The target is a DUF3263 domain-containing protein from Nocardioides, and the sequence used may be just one domain of it. Its site combines an arginine-rich helical surface with a loop bearing two tryptophans.

Target sequence: MEAITEGLTEFDREILELERQWWKYPAAKESAIRERWDISATRYYQLLNVLIDRPEALEYDPMLVRRLHRVRDARRDRRSQDRALST

Starting design, a 94-residue minibinder: PSKKEKLIETLKELRDIVSEVLKDPKTMEKYMKEIGKKLMAIQDLGPNMPPDVIDLLLELMDVFDEIFEQGGKYNKKLMKKMKKIIEEAIKKLQ

Predicted complex (target, then binder):
């Protein structure tokens, strides 16, 4: 019996596909997330952050994942700079 | 057409849209959806390009993501930066 490495679930792929198409729904993203999966935006971003660090996500859509890493890094850098400036 | 040829065509179309917005900032809202569609197409075409082109495409998406996070409003500085990146990417692809 050969071991089969578990890849992305259908839920994982659906998250990545929403992120691919986010330009369509800038104001409605949280509503779309709630409507489709009945989860909060906070929970969604927790799941997304874990997902985009998986090698399988990079393999699935390398450009999207690279973009999402850059968005996350930019937000982290902005928060760090804002804290430094406000002190 | 090849992926490279499609990418060049898409970049030229995006350049033309960005140029129109710079000439008439009121068109920003009208073009925001189409700018996003062109960037999505670029994201699909980009993975097989040379690394220096890929870096430019990621920089282009950084600018759009910044515009998006600011509510999608016209920003002359960001639109000019977008145009400059697009022109450099076209030049490298020839």
């Amino acid at each position: 019996m050969e071991a089969i490495t578990e890849g992305l679930t259908e839920f994982d792929r659906e998250i990545l596909e929403l992120e691919r198409q986010w330009w369509k729904y800038p104001a409605a993203k949280e509503s779309a997330i709630r409507e489709r999966w009945d989860i909060s935006a906070t929970r969604y971003y927790q799941l997304l952050n874990v997902l985009i660090d998986r090698p399988e996500a990079l393999e699935y859509d390398p450009m999207l994942v690279r973009r999402l890493h850059r968005v996350r890094d930019a937000r982290r850098d902005r928060r760090s700079q804002d804290r430094a400036l406000s002190t | 057409p090849s992926k490279k040829e499609k990418l060049i065509e898409t970049l030229k179309e995006l350049r033309d849209i960005v140029s129109e917005v710079l000439k008439d900032p009121k068109t920003m809202e009208k073009y925001m959806k189409e700018i996003g569609k062109k960037l999505m197409a670029i994201q699909d075409l980009g993975p097989n390009m040379p690394p220096d082109v890929i870096d430019l495409l990621l920089e282009l998406m950084d600018v759009f993501d910044e515009i998006f996070e600011q509510g999608g409003k016209y920003n002359k500085k960001l639109m000019k930066k977008m145009k400059k990146i697009i022109e450099e990417a076209i030049k490298k692809l020839q």

The binder faced the site with its second and third helices, and each candidate was made from the best design so far, the incumbent. All structures and binding outcomes here came from computer prediction, and none was measured.

The first candidate combined Asp62→Glu and Glu69→Arg in the binder's third helix, where Asp62 formed a salt bridge with target Arg70, and Glu69 with target Arg75 and Arg78. The predicted effect was negative. Glu62 kept its bridge, while Arg69 put a positive charge beside Arg78. Repulsion was the likelier cause, though neither mutation was tested alone.

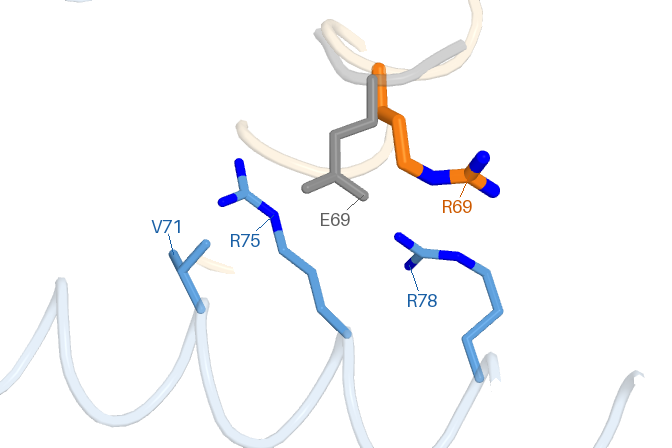
Glu69→Arg near target Arg75 and Arg78, with the old side chain gray, the new one orange and target residues blue. Dashes in these pictures mark polar contacts in a single prediction; the discussion ignores those that don't recur across predictions.

Asp65→Thr replaced a third-helix residue that paired with target Arg67 and lay against Val71. Predicted binding was essentially unchanged, and the incumbent stayed. Threonine only grazed those residues, suggesting that this salt bridge was dispensable, although a new contact between binder Phe68 and target Trp23 may have compensated.

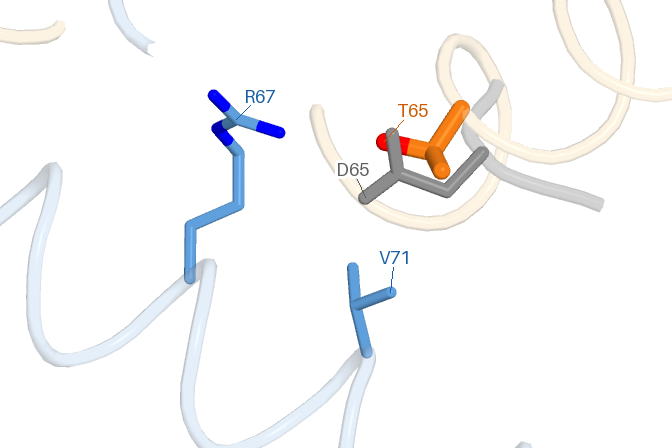
Asp65→Thr beside target Arg67 and Val71.

Leu57→Phe and Asp62→Lys altered a contact with target Met63 and the bridge to target Arg70. Together they were predicted to be severely damaging. The binder could not be placed reliably. Lysine facing arginine, or crowding by the ring, could have been responsible.

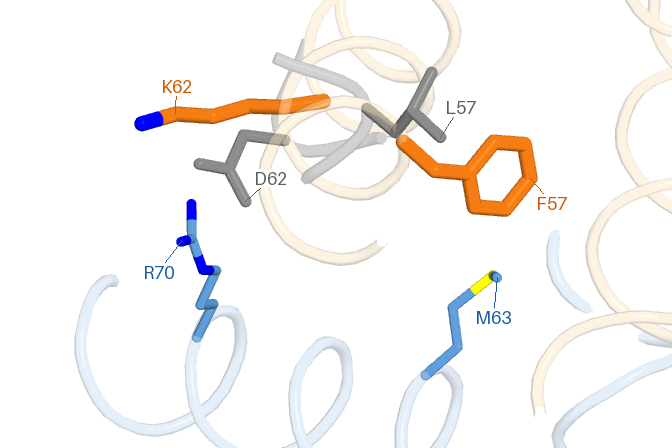
Leu57→Phe and Asp62→Lys with target Met63 and Arg70.

Met40→Gln came with Glu59→His. Met40, in the second helix, rested on target Arg20, Gln21 and Trp23, while Glu59 brushed Arg70. The score hardly moved, so neither was kept. Gln40 retained only Arg20, and His59 hydrogen-bonded to Arg70, so a loss and a gain may have cancelled.

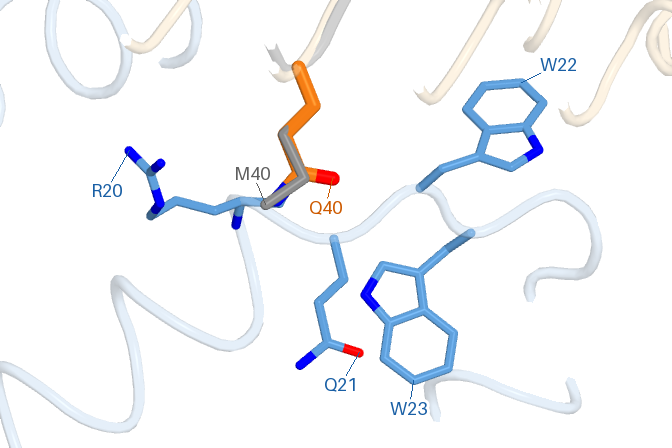
Met40→Gln near target Arg20, Gln21 and Trp23.

Met40→Gln was also paired with Lys37→Phe, at a second-helix position that leaned on target Trp23. The predicted effect was neutral, leaving the incumbent in place. Both new residues touched Trp23, and Gln40 also met Arg20. Offering the tryptophan an aromatic partner brought no evident benefit in this pairing.

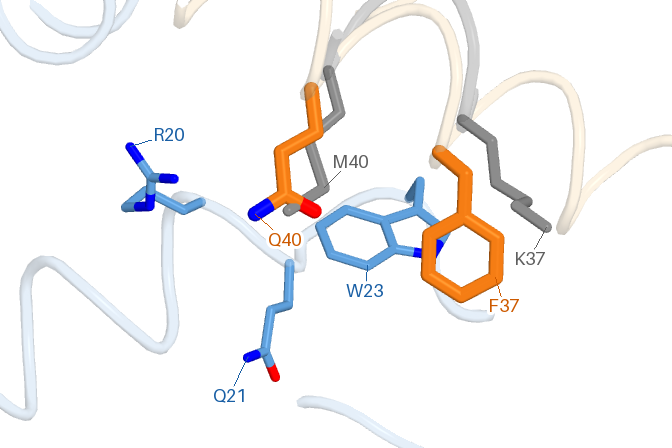
Lys37→Phe and Met40→Gln with target Arg20, Gln21 and Trp23.

Leu58→Met changed a third-helix residue nestled among target Met63, Arg66, Arg67 and Arg70. It was predicted to diminish binding. Methionine reached the same neighbours, so the contacts explained little. Branched, less flexible leucine may have fitted better between Met63 and the arginines' hydrocarbon stems.

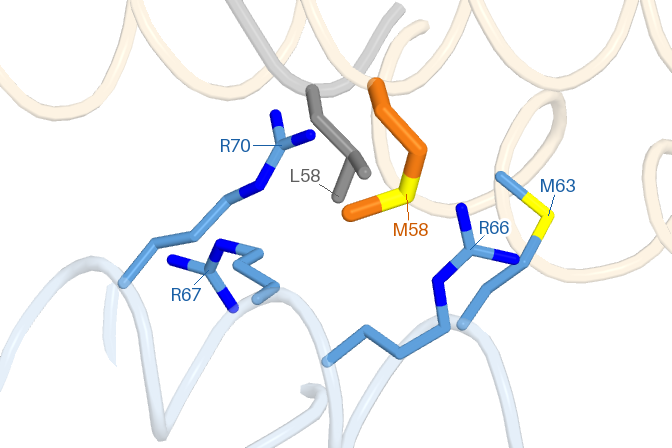
Leu58→Met among target Met63, Arg66, Arg67 and Arg70.

Leu58→Ala shortened the side chain in that same hollow to a methyl group. This was expected to hurt badly. No dependable binding arrangement emerged, probably because alanine left the space unfilled.

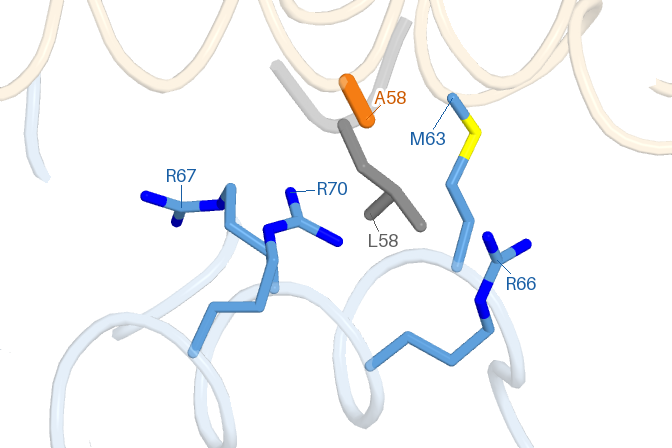
Leu58→Ala among target Met63, Arg66, Arg67 and Arg70.

Ile54→Gln put a polar residue where the third helix touched target Met63. The mutation was predicted to boost binding, and the candidate became the incumbent. Gln54 hydrogen-bonded to target Arg66, which isoleucine's side chain could not do. That bond apparently outweighed reduced hydrophobic contact with Met63.

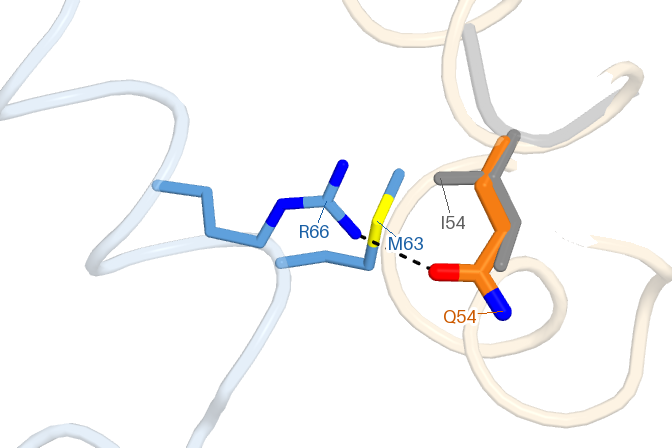
Ile54→Gln beside target Met63 and Arg66.

Lys37→Val and Gln43→Phe both fell in the second helix. Lys37 touched target Trp23, while Gln43 lay against target Met63 and Leu64 and hydrogen-bonded to Arg67. The candidate was inferior by the score. Val37 still met Trp23, and Phe43 touched Met63 and Arg67 without the hydrogen bond. Losing that bond plausibly mattered, though the valine may have contributed.

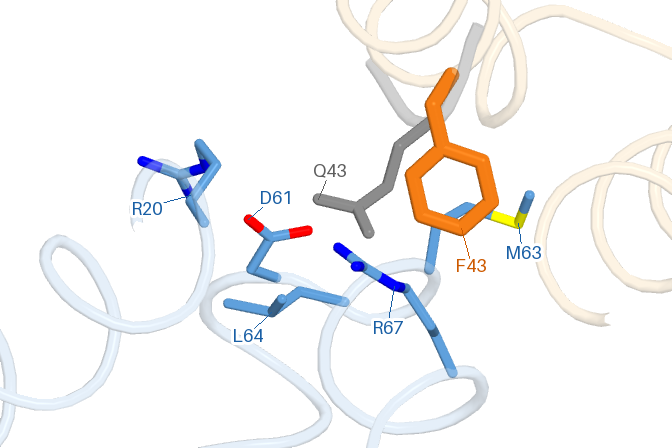
Gln43→Phe near target Met63, Leu64 and Arg67.

Lys33→Ser accompanied the reversion Gln54→Ile. Lys33 skimmed target Trp23, and Gln54 held its bond to target Arg66. The pair was expected to hurt. Ser33 remained marginal, and Ile54 made only faint contact with Met63 and Arg66, consistent with the earlier advantage of glutamine.

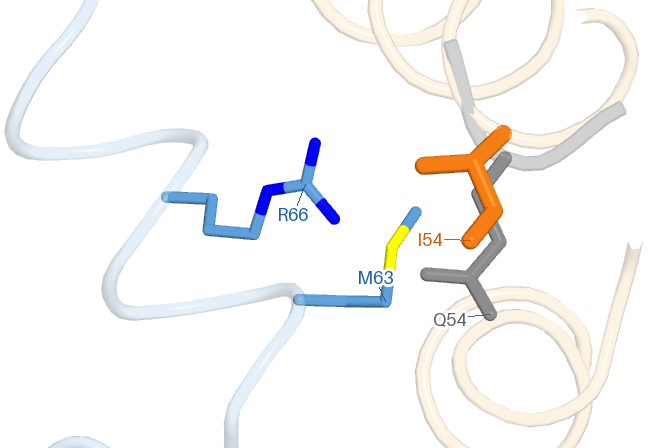
Gln54→Ile beside target Met63 and Arg66.

Asp65→Trp placed a large ring where aspartate met target Arg67 and Val71. Binding was predicted to diminish. Trp65 lay against target Trp22 and Val71 but gave up the salt bridge. Since threonine had been tolerated without that bridge, the ring's bulk was a possible cause.

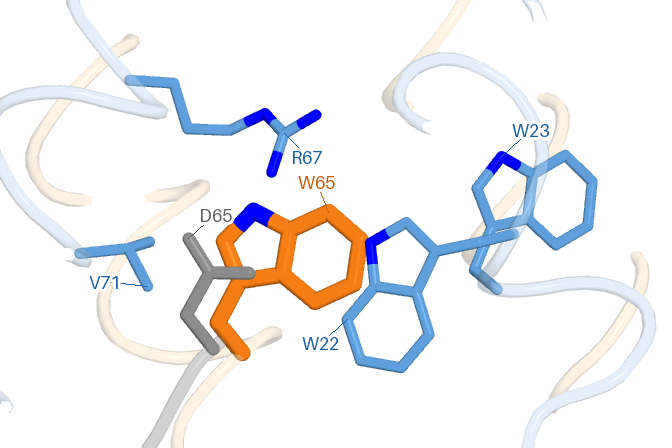
Asp65→Trp with target Trp22, Arg67 and Val71.

Gly36→Met added a side chain where the second helix scarcely reached target Trp23. The predicted effect was positive, making this the new incumbent. Met36 settled against target Trp22, as did binder Leu39 and Met40, while binder Lys37 and Met40 left Trp23. A hydrophobic cluster around Trp22 probably explained the gain, and methionine also suits a helix better than glycine.

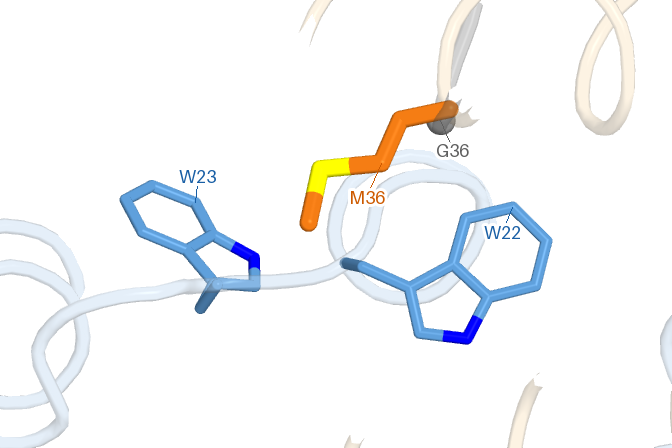
Gly36→Met beside target Trp22 and Trp23.

Leu58→Trp and Phe68→Leu changed the leucine between target Met63 and the arginines, and the third-helix ring touching target Trp22, Trp23 and Lys24. The predicted effect was strongly negative. The complex could not be modelled with confidence. Tryptophan may have overfilled an already sensitive position, but Leu68 could have shared the blame.

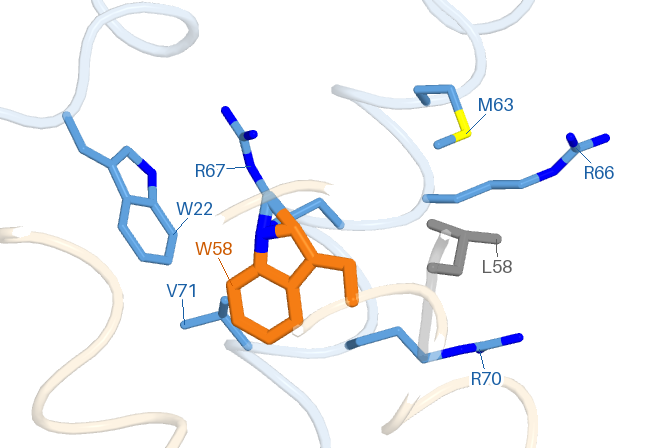
Leu58→Trp among target Met63, Arg66, Arg67 and Arg70.

Asp65→Phe was combined with Phe68→Ile. By then Asp65 hydrogen-bonded to target Trp22 as well as meeting Arg67 and Val71, and Phe68 still lay along the tryptophan loop. The pair was predicted to be tolerated, with no gain to displace the incumbent. Phe65 kept only Val71 and Ile68 only Lys24, while binder Met61 reached Trp22, perhaps offsetting the losses.

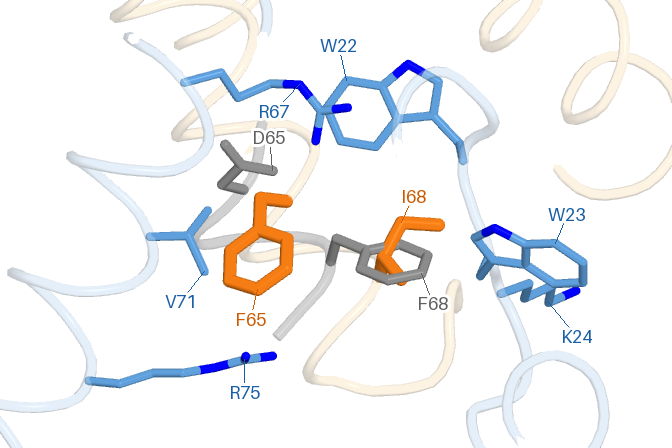
Asp65→Phe and Phe68→Ile near target Trp22, Lys24, Arg67 and Val71.

Glu69→Ser removed the charge that paired with target Arg75 and Arg78. This candidate proved inferior by the score. Serine made no lasting contact with the target, presumably being too short to engage either arginine.

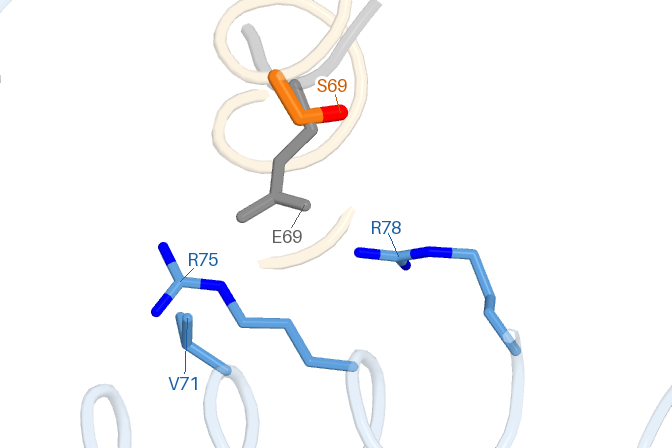
Glu69→Ser near target Arg75 and Arg78.

Asp65→Pro exchanged the partner of target Trp22, Arg67 and Val71 for a residue whose side chain closes onto the backbone. It was predicted to diminish binding sharply. No convincing complex was obtained. Proline lacks the backbone NH needed within a helix and probably distorted this one.

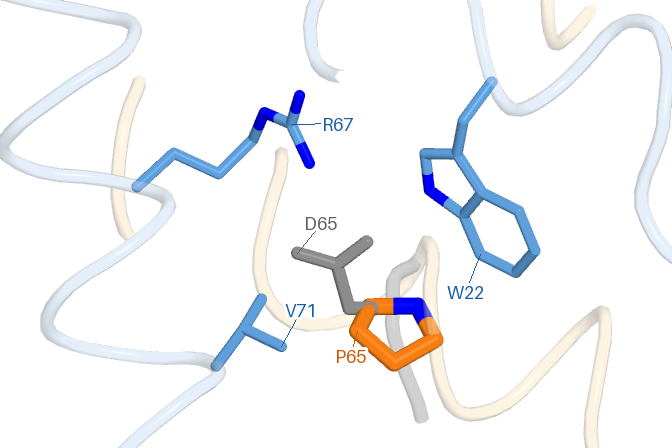
Asp65→Pro with target Trp22, Arg67 and Val71.

Phe68→Met and Glu69→Trp replaced the ring on the target's tryptophan loop and the acid bridging target Arg75 and Arg78. The combination was predicted to be advantageous and became the incumbent. Met68 touched target Lys24, Trp69 lay against Arg78, and binder Met61 gained contacts with target Trp22 and Met63. An indole can stack on arginine in a cation–π interaction, which may have replaced the salt bridges, but neither mutation could be credited separately.

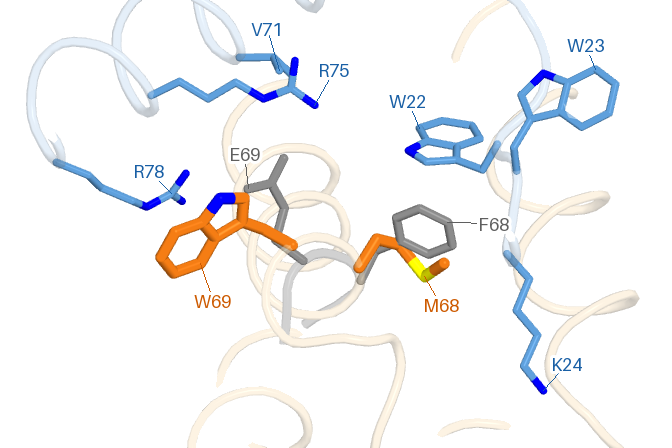
Phe68→Met and Glu69→Trp with target Trp22, Lys24, Arg75 and Arg78.

That candidate was the best overall, carrying Gly36→Met, Ile54→Gln, Phe68→Met and Glu69→Trp. It was far superior to the starting design by the score, and its interface was predicted with confidence.

Final design: PSKKEKLIETLKELRDIVSEVLKDPKTMEKYMKEIMKKLMAIQDLGPNMPPDVQDLLLELMDVFDEIMWQGGKYNKKLMKKMKKIIEEAIKKLQ

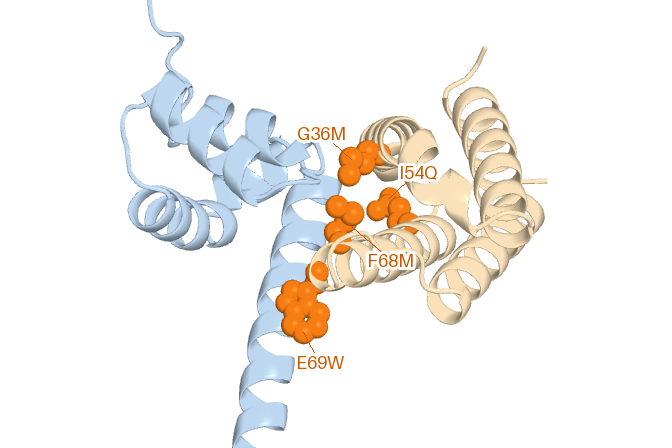
The whole final complex, with the target pale blue, the binder pale orange and side chains that differ from the start as orange spheres.

Taken together, the predictions favored two hydrophobic anchors. One was binder Leu58, fitted among target Met63, Arg66, Arg67 and Arg70, where every substitution tried came with weaker predicted binding. The other surrounded target Trp22, with methionine at binder position 36 joined by Leu39, Met40, Met61 and Phe64.

For the target's arginines, the predictions favored partners able to reach and complement them. Glutamine at binder position 54 hydrogen-bonded to Arg66. Gln43 with Arg67 and Asp62 with Arg70 also appeared worth keeping, although both were changed only in pairs. Position 69 suited glutamate or, alongside Met68, tryptophan against Arg78. Positions 65 and 68 were more permissive, with neither the charge of the former nor the ring of the latter essential.

The predictions argued against serine at 69 and against tryptophan or proline at 65. On the evidence of paired mutations, they also disfavored positive charges at 62 and 69, which faced the target's arginines.